# Minibinder variants against a bacterial toxin 44 domain

The target was a bacterial toxin 44 domain-containing protein from Gammaproteobacteria.

Target sequence: MPIYPTAPEGVSVDENMKMIRSKFGRIVGPGDYYWFYEQVRNKGPWDFKQVGSFENFGNFHYGAVGYAGGIPEPILLRAAGCAQMKAGTSLDNWGSCWGGEPYGDDPHDQYYISLGIEYAKNKGY

Starting minibinder: DFDFSKKTGEQLYATLMFALLSIFDDFEKTGDPEEGKKLVAKYKEIVKEDEDLLEAAEEVQKILDEAN

This is the structural model for those sequences.
């Protein structure tokens, strides 16, 4: 049984997954992506990196809610890599978000994003 | 009906990167680059004065063109 990161007090991954699923239509469009970005960006409501030791939960949550909303797994993984590269914090051996794994992202972060995606799949999304 | 002209910097970048990634993902699933080519051409017009976004759009276009 995988060990899932502990959520901060008052935060429910399951509730956020239900909300984003009902908010997005059958086909995820640019307006949905804009809204999603507004939630997960630095200092957005779904940025858990600012809550001390919840960085792993933040990556998990991003993957779980993004997938529940209908964003395909490859897009979630690559977008995290693109963001890492844009920030100038990607290491040379992490590749590119347009290439292969880990898409320019920290492999540790990719693991937790993938874990969140698997959680959403197991919940029936 | 998303209005790109009312977005700035980071918001526009993130939204358009998701859209470009969507084009790439759809091509990988279907093997058919033709719809993606039409969409990339449209996005290149929108981002033509943003060097970073234009470069990303050109990367996707290169991938789609090599499929032929």
């Amino acid at each position: 049984m995988p060990i899932y990161p502990t959520a901060p007090e008052g935060v429910s991954v399951d509730e956020n997954m239900k909300m984003i699923r009902s908010k997005f239509g059958r086909i995820v469009g640019p307006g949905d992506y804009y809204w999603f970005y507004e939630q997960v960006r630095n200092k957005g409501p779904w940025d858990f990196k600012q809550v001390g030791s919840f960085e792993n939960f933040g990556n998990f949550h991003y993957g779980a809610v993004g997938y529940a909303g209908g964003i395909p797994e490859p897009i979630l993984l690559r977008a995290a890599g693109c963001a890492q590269m844009k920030a100038g914090t990607s290491l040379d051996n992490w590749g590119s978000c347009w290439g292969g794994e880990p898409y320019g992202d920290d492999p540790h972060d990719q693991y937790y994003i993938s874990l969140g995606i698997e959680y959403a799949k197991n919940k029936g999304y | 009906d998303f209005d790109f002209s009312k977005k700035t910097g980071e918001q526009l970048y993130a939204t358009l990167m998701f859209a470009l990634l969507s084009i790439f993902d759809d091509f990988e699933k279907t093997g058919d680059p033709e719809e993606g080519k039409k969409l990339v051409a449209k996005y290149k017009e929108i981002v033509k004065e943003d060097e970073d976004l234009l470069e990303a759009a050109e990367e996707v276009q290169k991938i789609l063109d090599e499929a032929n």

All structures and binding outcomes here were computed predictions, not assay results.

## The middle of helix 1

Step 1 modeled F to G at position 18 of the binder, and it appeared to impair binding. In the starting design, this helix 1 ring lay against the target's Y33, F36, I75 and A79. Glycine has no side chain to cover that hydrophobic patch, which was the likely cost, although the variant could not be placed reliably on the target. The starting design remained the current lead.

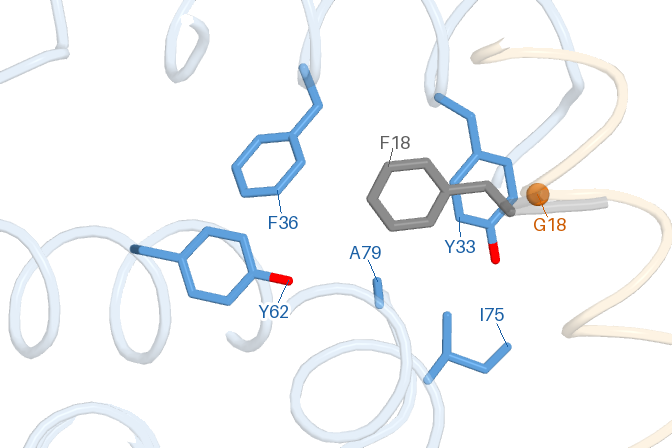
F to G at position 18, with the old side chain in gray, the new residue in orange and target Y33, F36, Y62, I75 and A79 in blue. Throughout, dashed lines are the polar contacts of just the one model drawn; the text goes by what most predictions agree on, which may be fewer bonds.

In step 2, S to F at position 22 was expected to leave affinity about the same. The serine had only grazed the target's Y33 and I75, whereas phenylalanine settled onto I75. The binder shifted, its L20 reaching target W98 while its F2 left target Y34. Gains and losses may have cancelled, and the mutation was not kept.

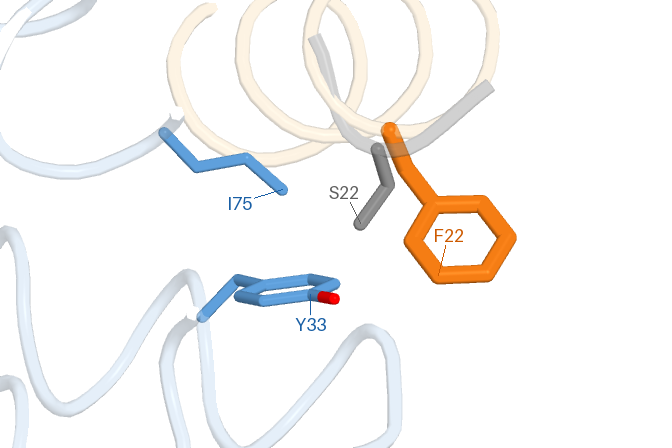
S to F at position 22, beside target Y33 and I75.

Swapped into the current lead in step 3, S to G at position 22 made little difference to predicted binding. Glycine still brushed the target's I75 but no longer reached Y33. The serine stayed, though its side chain apparently contributed little.

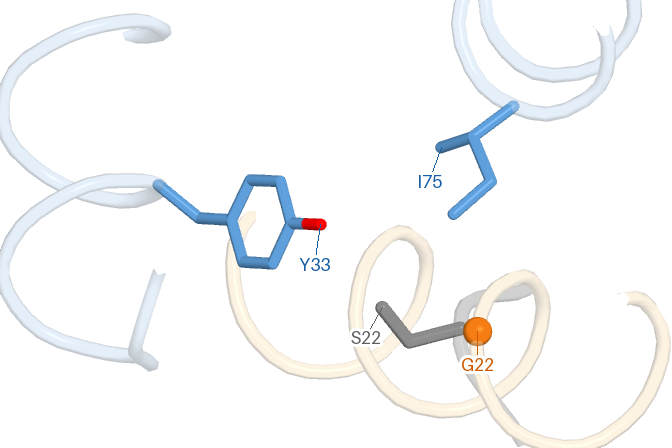
S to G at position 22, with target Y33 and I75.

Step 4 modeled F to V at position 18, which appeared to weaken binding. No dependable bound structure emerged. Valine is hydrophobic but short and branched, so it probably could not span the target's Y33, F36, I75 and A79 as the ring had. Phenylalanine was retained.

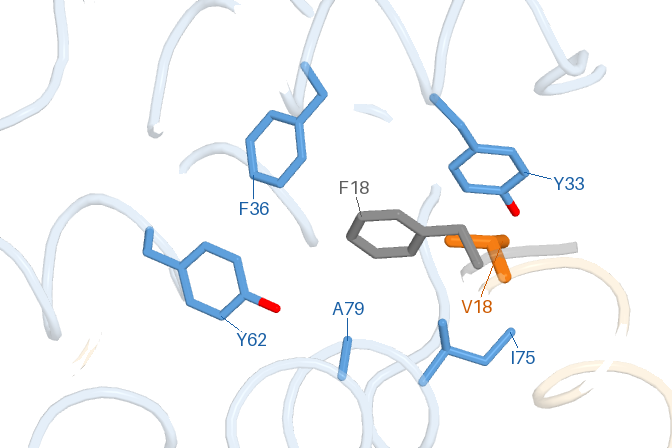
F to V at position 18, among target Y33, F36, Y62, I75 and A79.

## Helices 1 and 3, from target W98 to P30

In step 5, A to E at position 56 was expected to raise affinity. The alanine, on helix 3, had rested against the target's W98, and glutamate hydrogen-bonded to it instead. Tryptophan's ring NH is a donor that suits a carboxylate, which plausibly explained part of the gain. The binder's L20 also met W98, and its Y13 hydrogen-bonded to the backbone of target C82. This variant became the current lead.

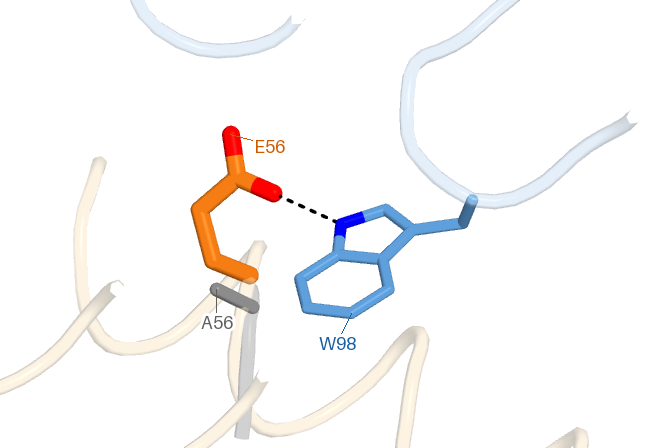
A to E at position 56, next to target W98.

Introduced into this new lead in step 6, F to V at position 18 severely impaired predicted binding. Valine held on to the target's Y33 but lost F36, I75 and A79. The binder moved, and its Y13 lost the bond to target C82. This supported the idea that position 18 needed reach as well as hydrophobicity, and the mutation was dropped.

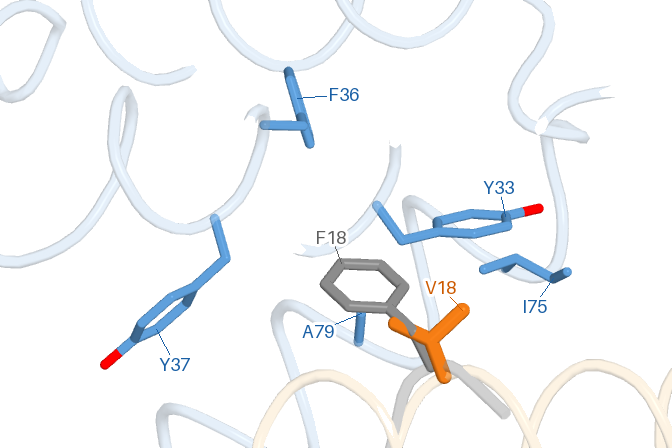
F to V at position 18, with target Y33, F36, Y37, I75 and A79.

Step 7 modeled F to E at position 2 together with F to M at position 18, and the pair appeared to impair binding badly. The binder's F2, in the N-terminal loop, had covered target P30 and Y34, while its F18 occupied the hydrophobic patch. Trading those rings for a charge and a flexible chain could have hurt at either site. With no reliable model of the complex, the blame could not be divided, and neither mutation was kept.

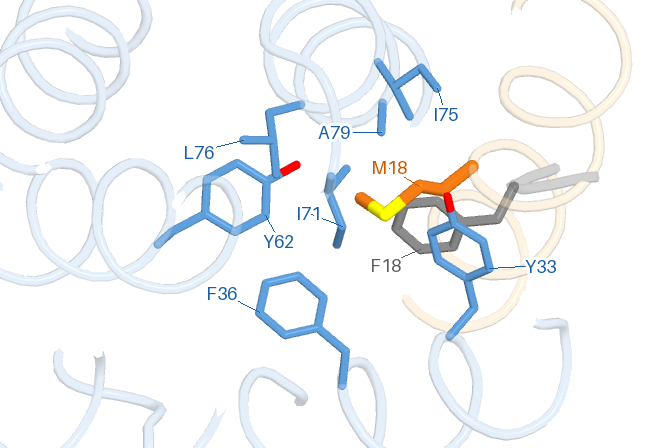
F to M at position 18, among target residues including Y33, F36, I75 and A79.

In step 8, A to Q at position 19 plus F to L at position 24 was expected to raise affinity substantially. Alanine had made no lasting contact, while the longer glutamine reached the target's P30. Leucine kept the phenylalanine's contacts with target R78 and W98, and the binder's Y13 lost its bond to target C82. Extra coverage of P30 or an easier fit beside W98 might have been responsible, but neither mutation was tested alone. Both entered the current lead.

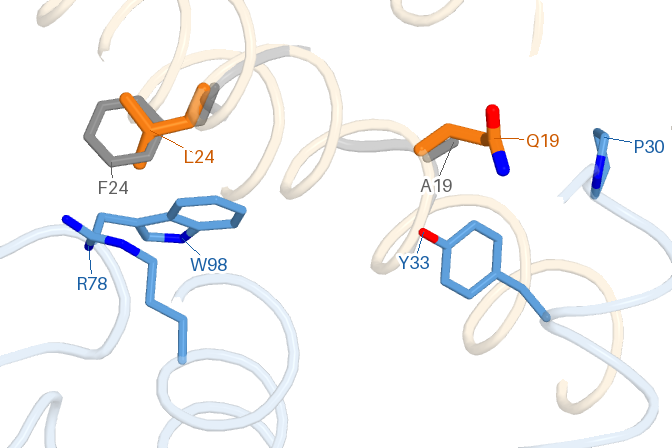
A to Q at position 19 and F to L at position 24, with target P30, Y33, R78 and W98.

Swapped into the current lead in step 9, S to Y at position 22 and D to I at position 25 sharply reduced predicted binding. Tyrosine pressed against the target's Y33 and I75, which serine had only skimmed, and isoleucine added target P74 to the existing I75 contact. The binder's T15 gained target Y34, but its F18 lost target F36. The added bulk may have unseated that ring, or the aspartate's charge may have mattered. The pair was discarded.

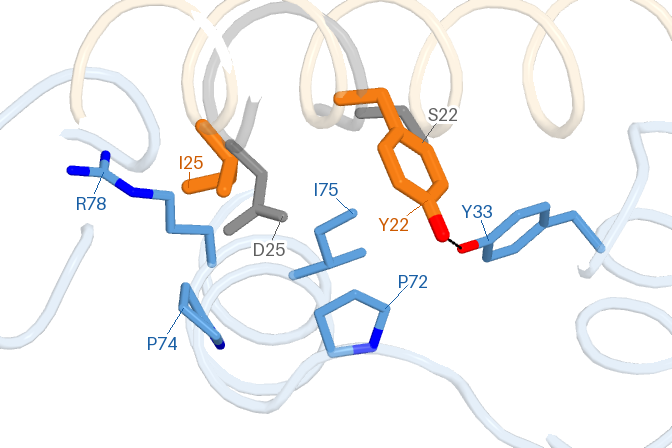
S to Y at position 22 and D to I at position 25, with target Y33, P72, P74, I75 and R78.

## The N-terminal loop and helix 1 near target Y34

Step 10 modeled K to L at position 7, and it appeared to enhance binding. The lysine in this loop had no consistent partner, whereas leucine lay against the target's Y34, a sensible match of aliphatic chain and aromatic ring. The neighborhood seemed to tighten too: binder F4 met target P30, and binder Q11 gained contact with target Y37 and a hydrogen bond to E38. This became the current lead.

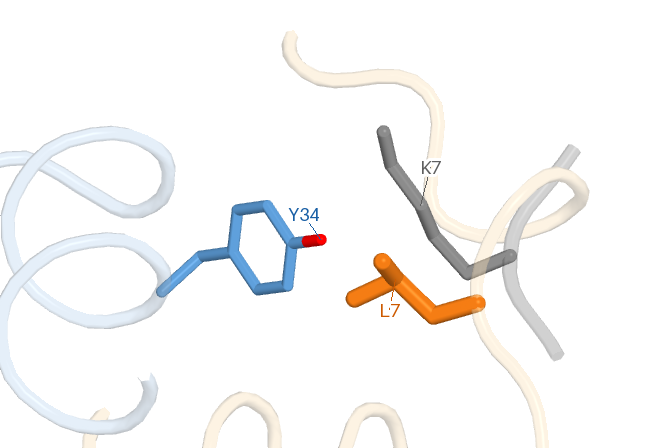
K to L at position 7, beside target Y34.

In step 11, L back to K at position 7 with Q to D at position 11 was expected to lower affinity. Lysine did contact the target's Y34 this time. Aspartate hydrogen-bonded to target Y34 and Y37 but lost glutamine's bond to E38, whose negative charge would tend to repel it. The salt bridge from binder D52 to target K86 also disappeared. Undoing the previous step could itself have explained the decline, so aspartate's share was uncertain. The lead was unchanged.

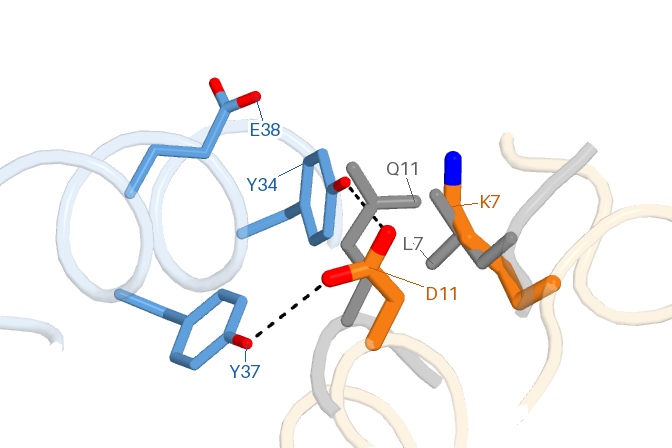
L to K at position 7 and Q to D at position 11, with target Y34, Y37 and E38.

Placed in the current lead in step 12, Q to L at position 19 did not appreciably alter predicted binding. Leucine kept the target's P30 and added Y33. Binder S22 gained a hydrogen bond to target Y33, while binder Q11 lost its bond to Y34. The glutamine at position 19 stayed, although its amide did not seem essential.

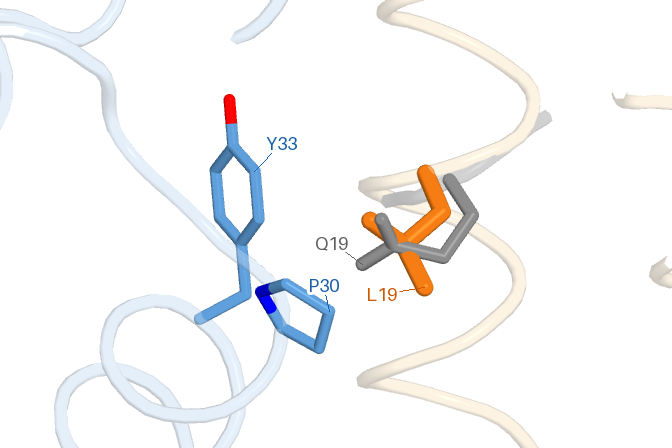
Q to L at position 19, near target P30 and Y33.

## The flanks around target W98 and P30

Step 13 modeled V to I at position 60, which appeared to leave binding essentially unaffected. Both residues leaned on the target's W98 from helix 3, suggesting room for an extra carbon but little reward. Binder I63 reached W98 and binder Y13 regained the backbone of target C82, while binder Q11 lost its hydrogen bond to target Y34. Valine was retained.

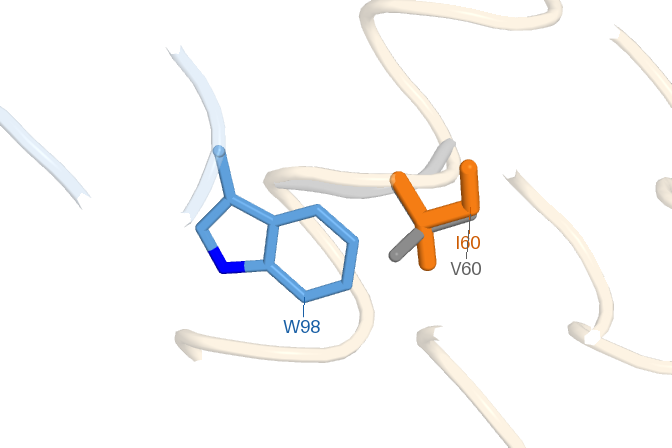
V to I at position 60, against target W98.

In step 14, F to Q at position 2 was expected to lower affinity. Phenylalanine had spread across the target's P30, G31 and Y34, but glutamine scarcely reached P30. The binder's L7 also came off Y34, and its Q11 lost the bond to Y34 and the contact with target Y37. The ring therefore seemed to help seat this end of the binder, and it stayed.

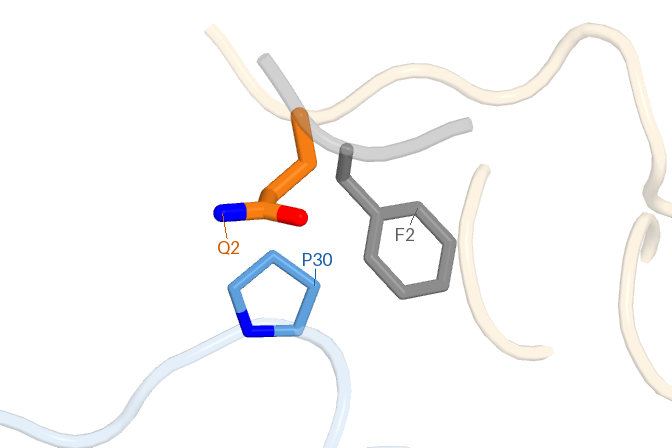
F to Q at position 2 near target P30, with the old binder overlaid on the new pose.

Swapped into the current lead in step 15, T to M at position 15 left predicted binding about where it was. Threonine had touched the target's Y34, and methionine extended from helix 1 to P30 and Y33 as well. Losses elsewhere may have offset this, including binder F4's contact with P30 and binder D52's salt bridge to target K86. The mutation was not carried forward.

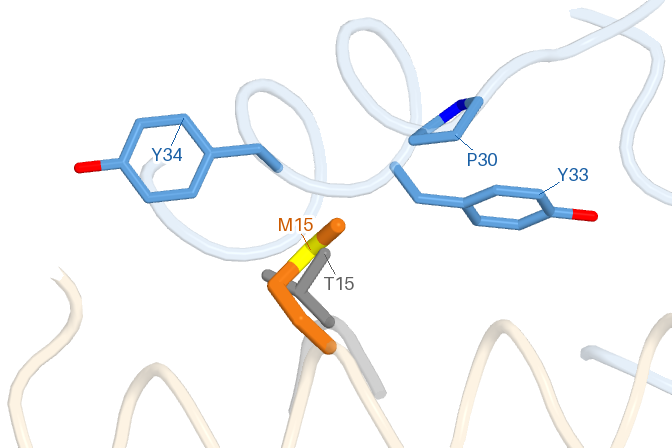
T to M at position 15, with target P30, Y33 and Y34.

Step 16 modeled D to N at position 25 with E to K at position 56, and the combination appeared to impair binding. Asparagine kept the target's I75 but lost P72. Lysine lay against target W98 without glutamate's hydrogen bond, and binder L24 lost contact with that ring. A less negative binder may also have been a poorer match for the target's R78 and K86. The mutations were not separated, and both were dropped.

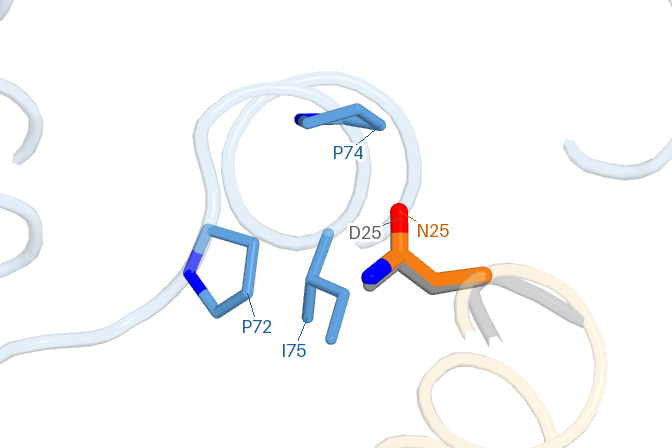
D to N at position 25, beside target P72, P74 and I75.

In step 17, F to V at position 2 was expected to lower affinity greatly. Valine still covered the target's P30 and G31 but missed Y34, while binder F4 left P30 and binder Q11 left target Y37. A smaller hydrophobe seemed no substitute for the ring, which was retained. The contacts did not explain why the drop exceeded that with glutamine.

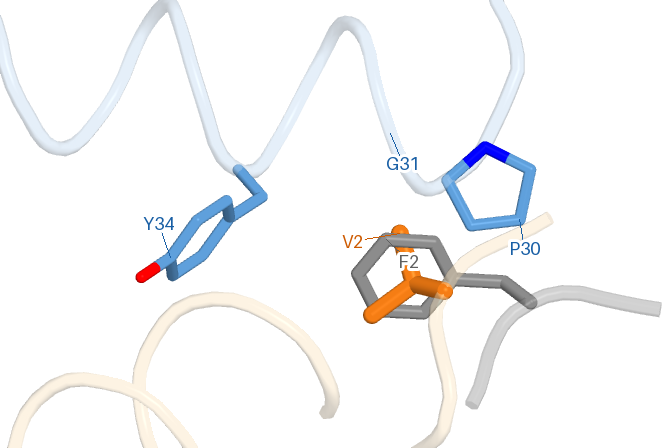
F to V at position 2, with target P30, G31 and Y34.

Put into the current lead in step 18, E to W at position 56 strongly impaired predicted binding. The new tryptophan lay against the target's C82 and W98, but the hydrogen bond to W98 was gone. Binder M17 lost W98 and picked up target A79, hinting at crowding. Alanine, lysine and tryptophan had all touched W98 without bonding to it, which suggested that this position favored an acceptor. Glutamate stayed.

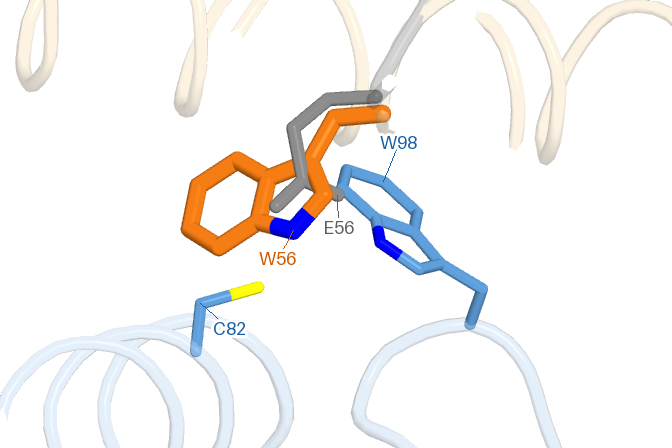
E to W at position 56, beside target C82 and W98.

## The interface as a whole

The best design was the one from step 10, predicted to bind far better than the start. It carried K to L at position 7, A to Q at position 19, F to L at position 24 and A to E at position 56.

Final sequence: DFDFSKLTGEQLYATLMFQLLSILDDFEKTGDPEEGKKLVAKYKEIVKEDEDLLEEAEEVQKILDEAN

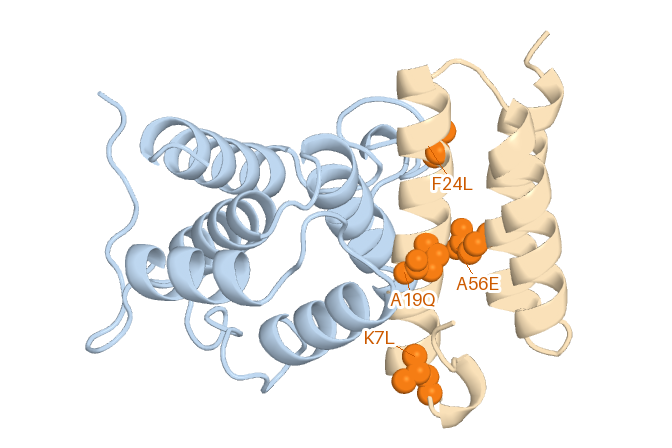
The final complex, with the target in pale blue, the binder in pale orange and side chains that differ from the start as orange spheres.

The predictions favored aromatic anchors on the binder: F18 across the target's Y33, F36, I75 and A79, and F2 over its P30, G31 and Y34. They also favored leucine at position 7 against target Y34, and glutamate at position 56 hydrogen-bonded to target W98, a ring surrounded by the binder's hydrophobic M17, L20, L21, L24 and V60. Binder Q19 and L24 were favored as a pair, with leucine serving about equally well at 19. In the best model, binder Q11 bonded to target Y34 and E38, and the acidic E28 and D52 paired with target R78 and K86, though none of these binder residues was tested alone.

The predictions argued against smaller or nonaromatic replacements at binder positions 2 and 18, against giving up the glutamate at 56, and against enlarging 22 and 25 together. The single mutations tried at 15, 22 and 60 were tolerated without benefit, so extra contact alone was a poor guide to predicted affinity.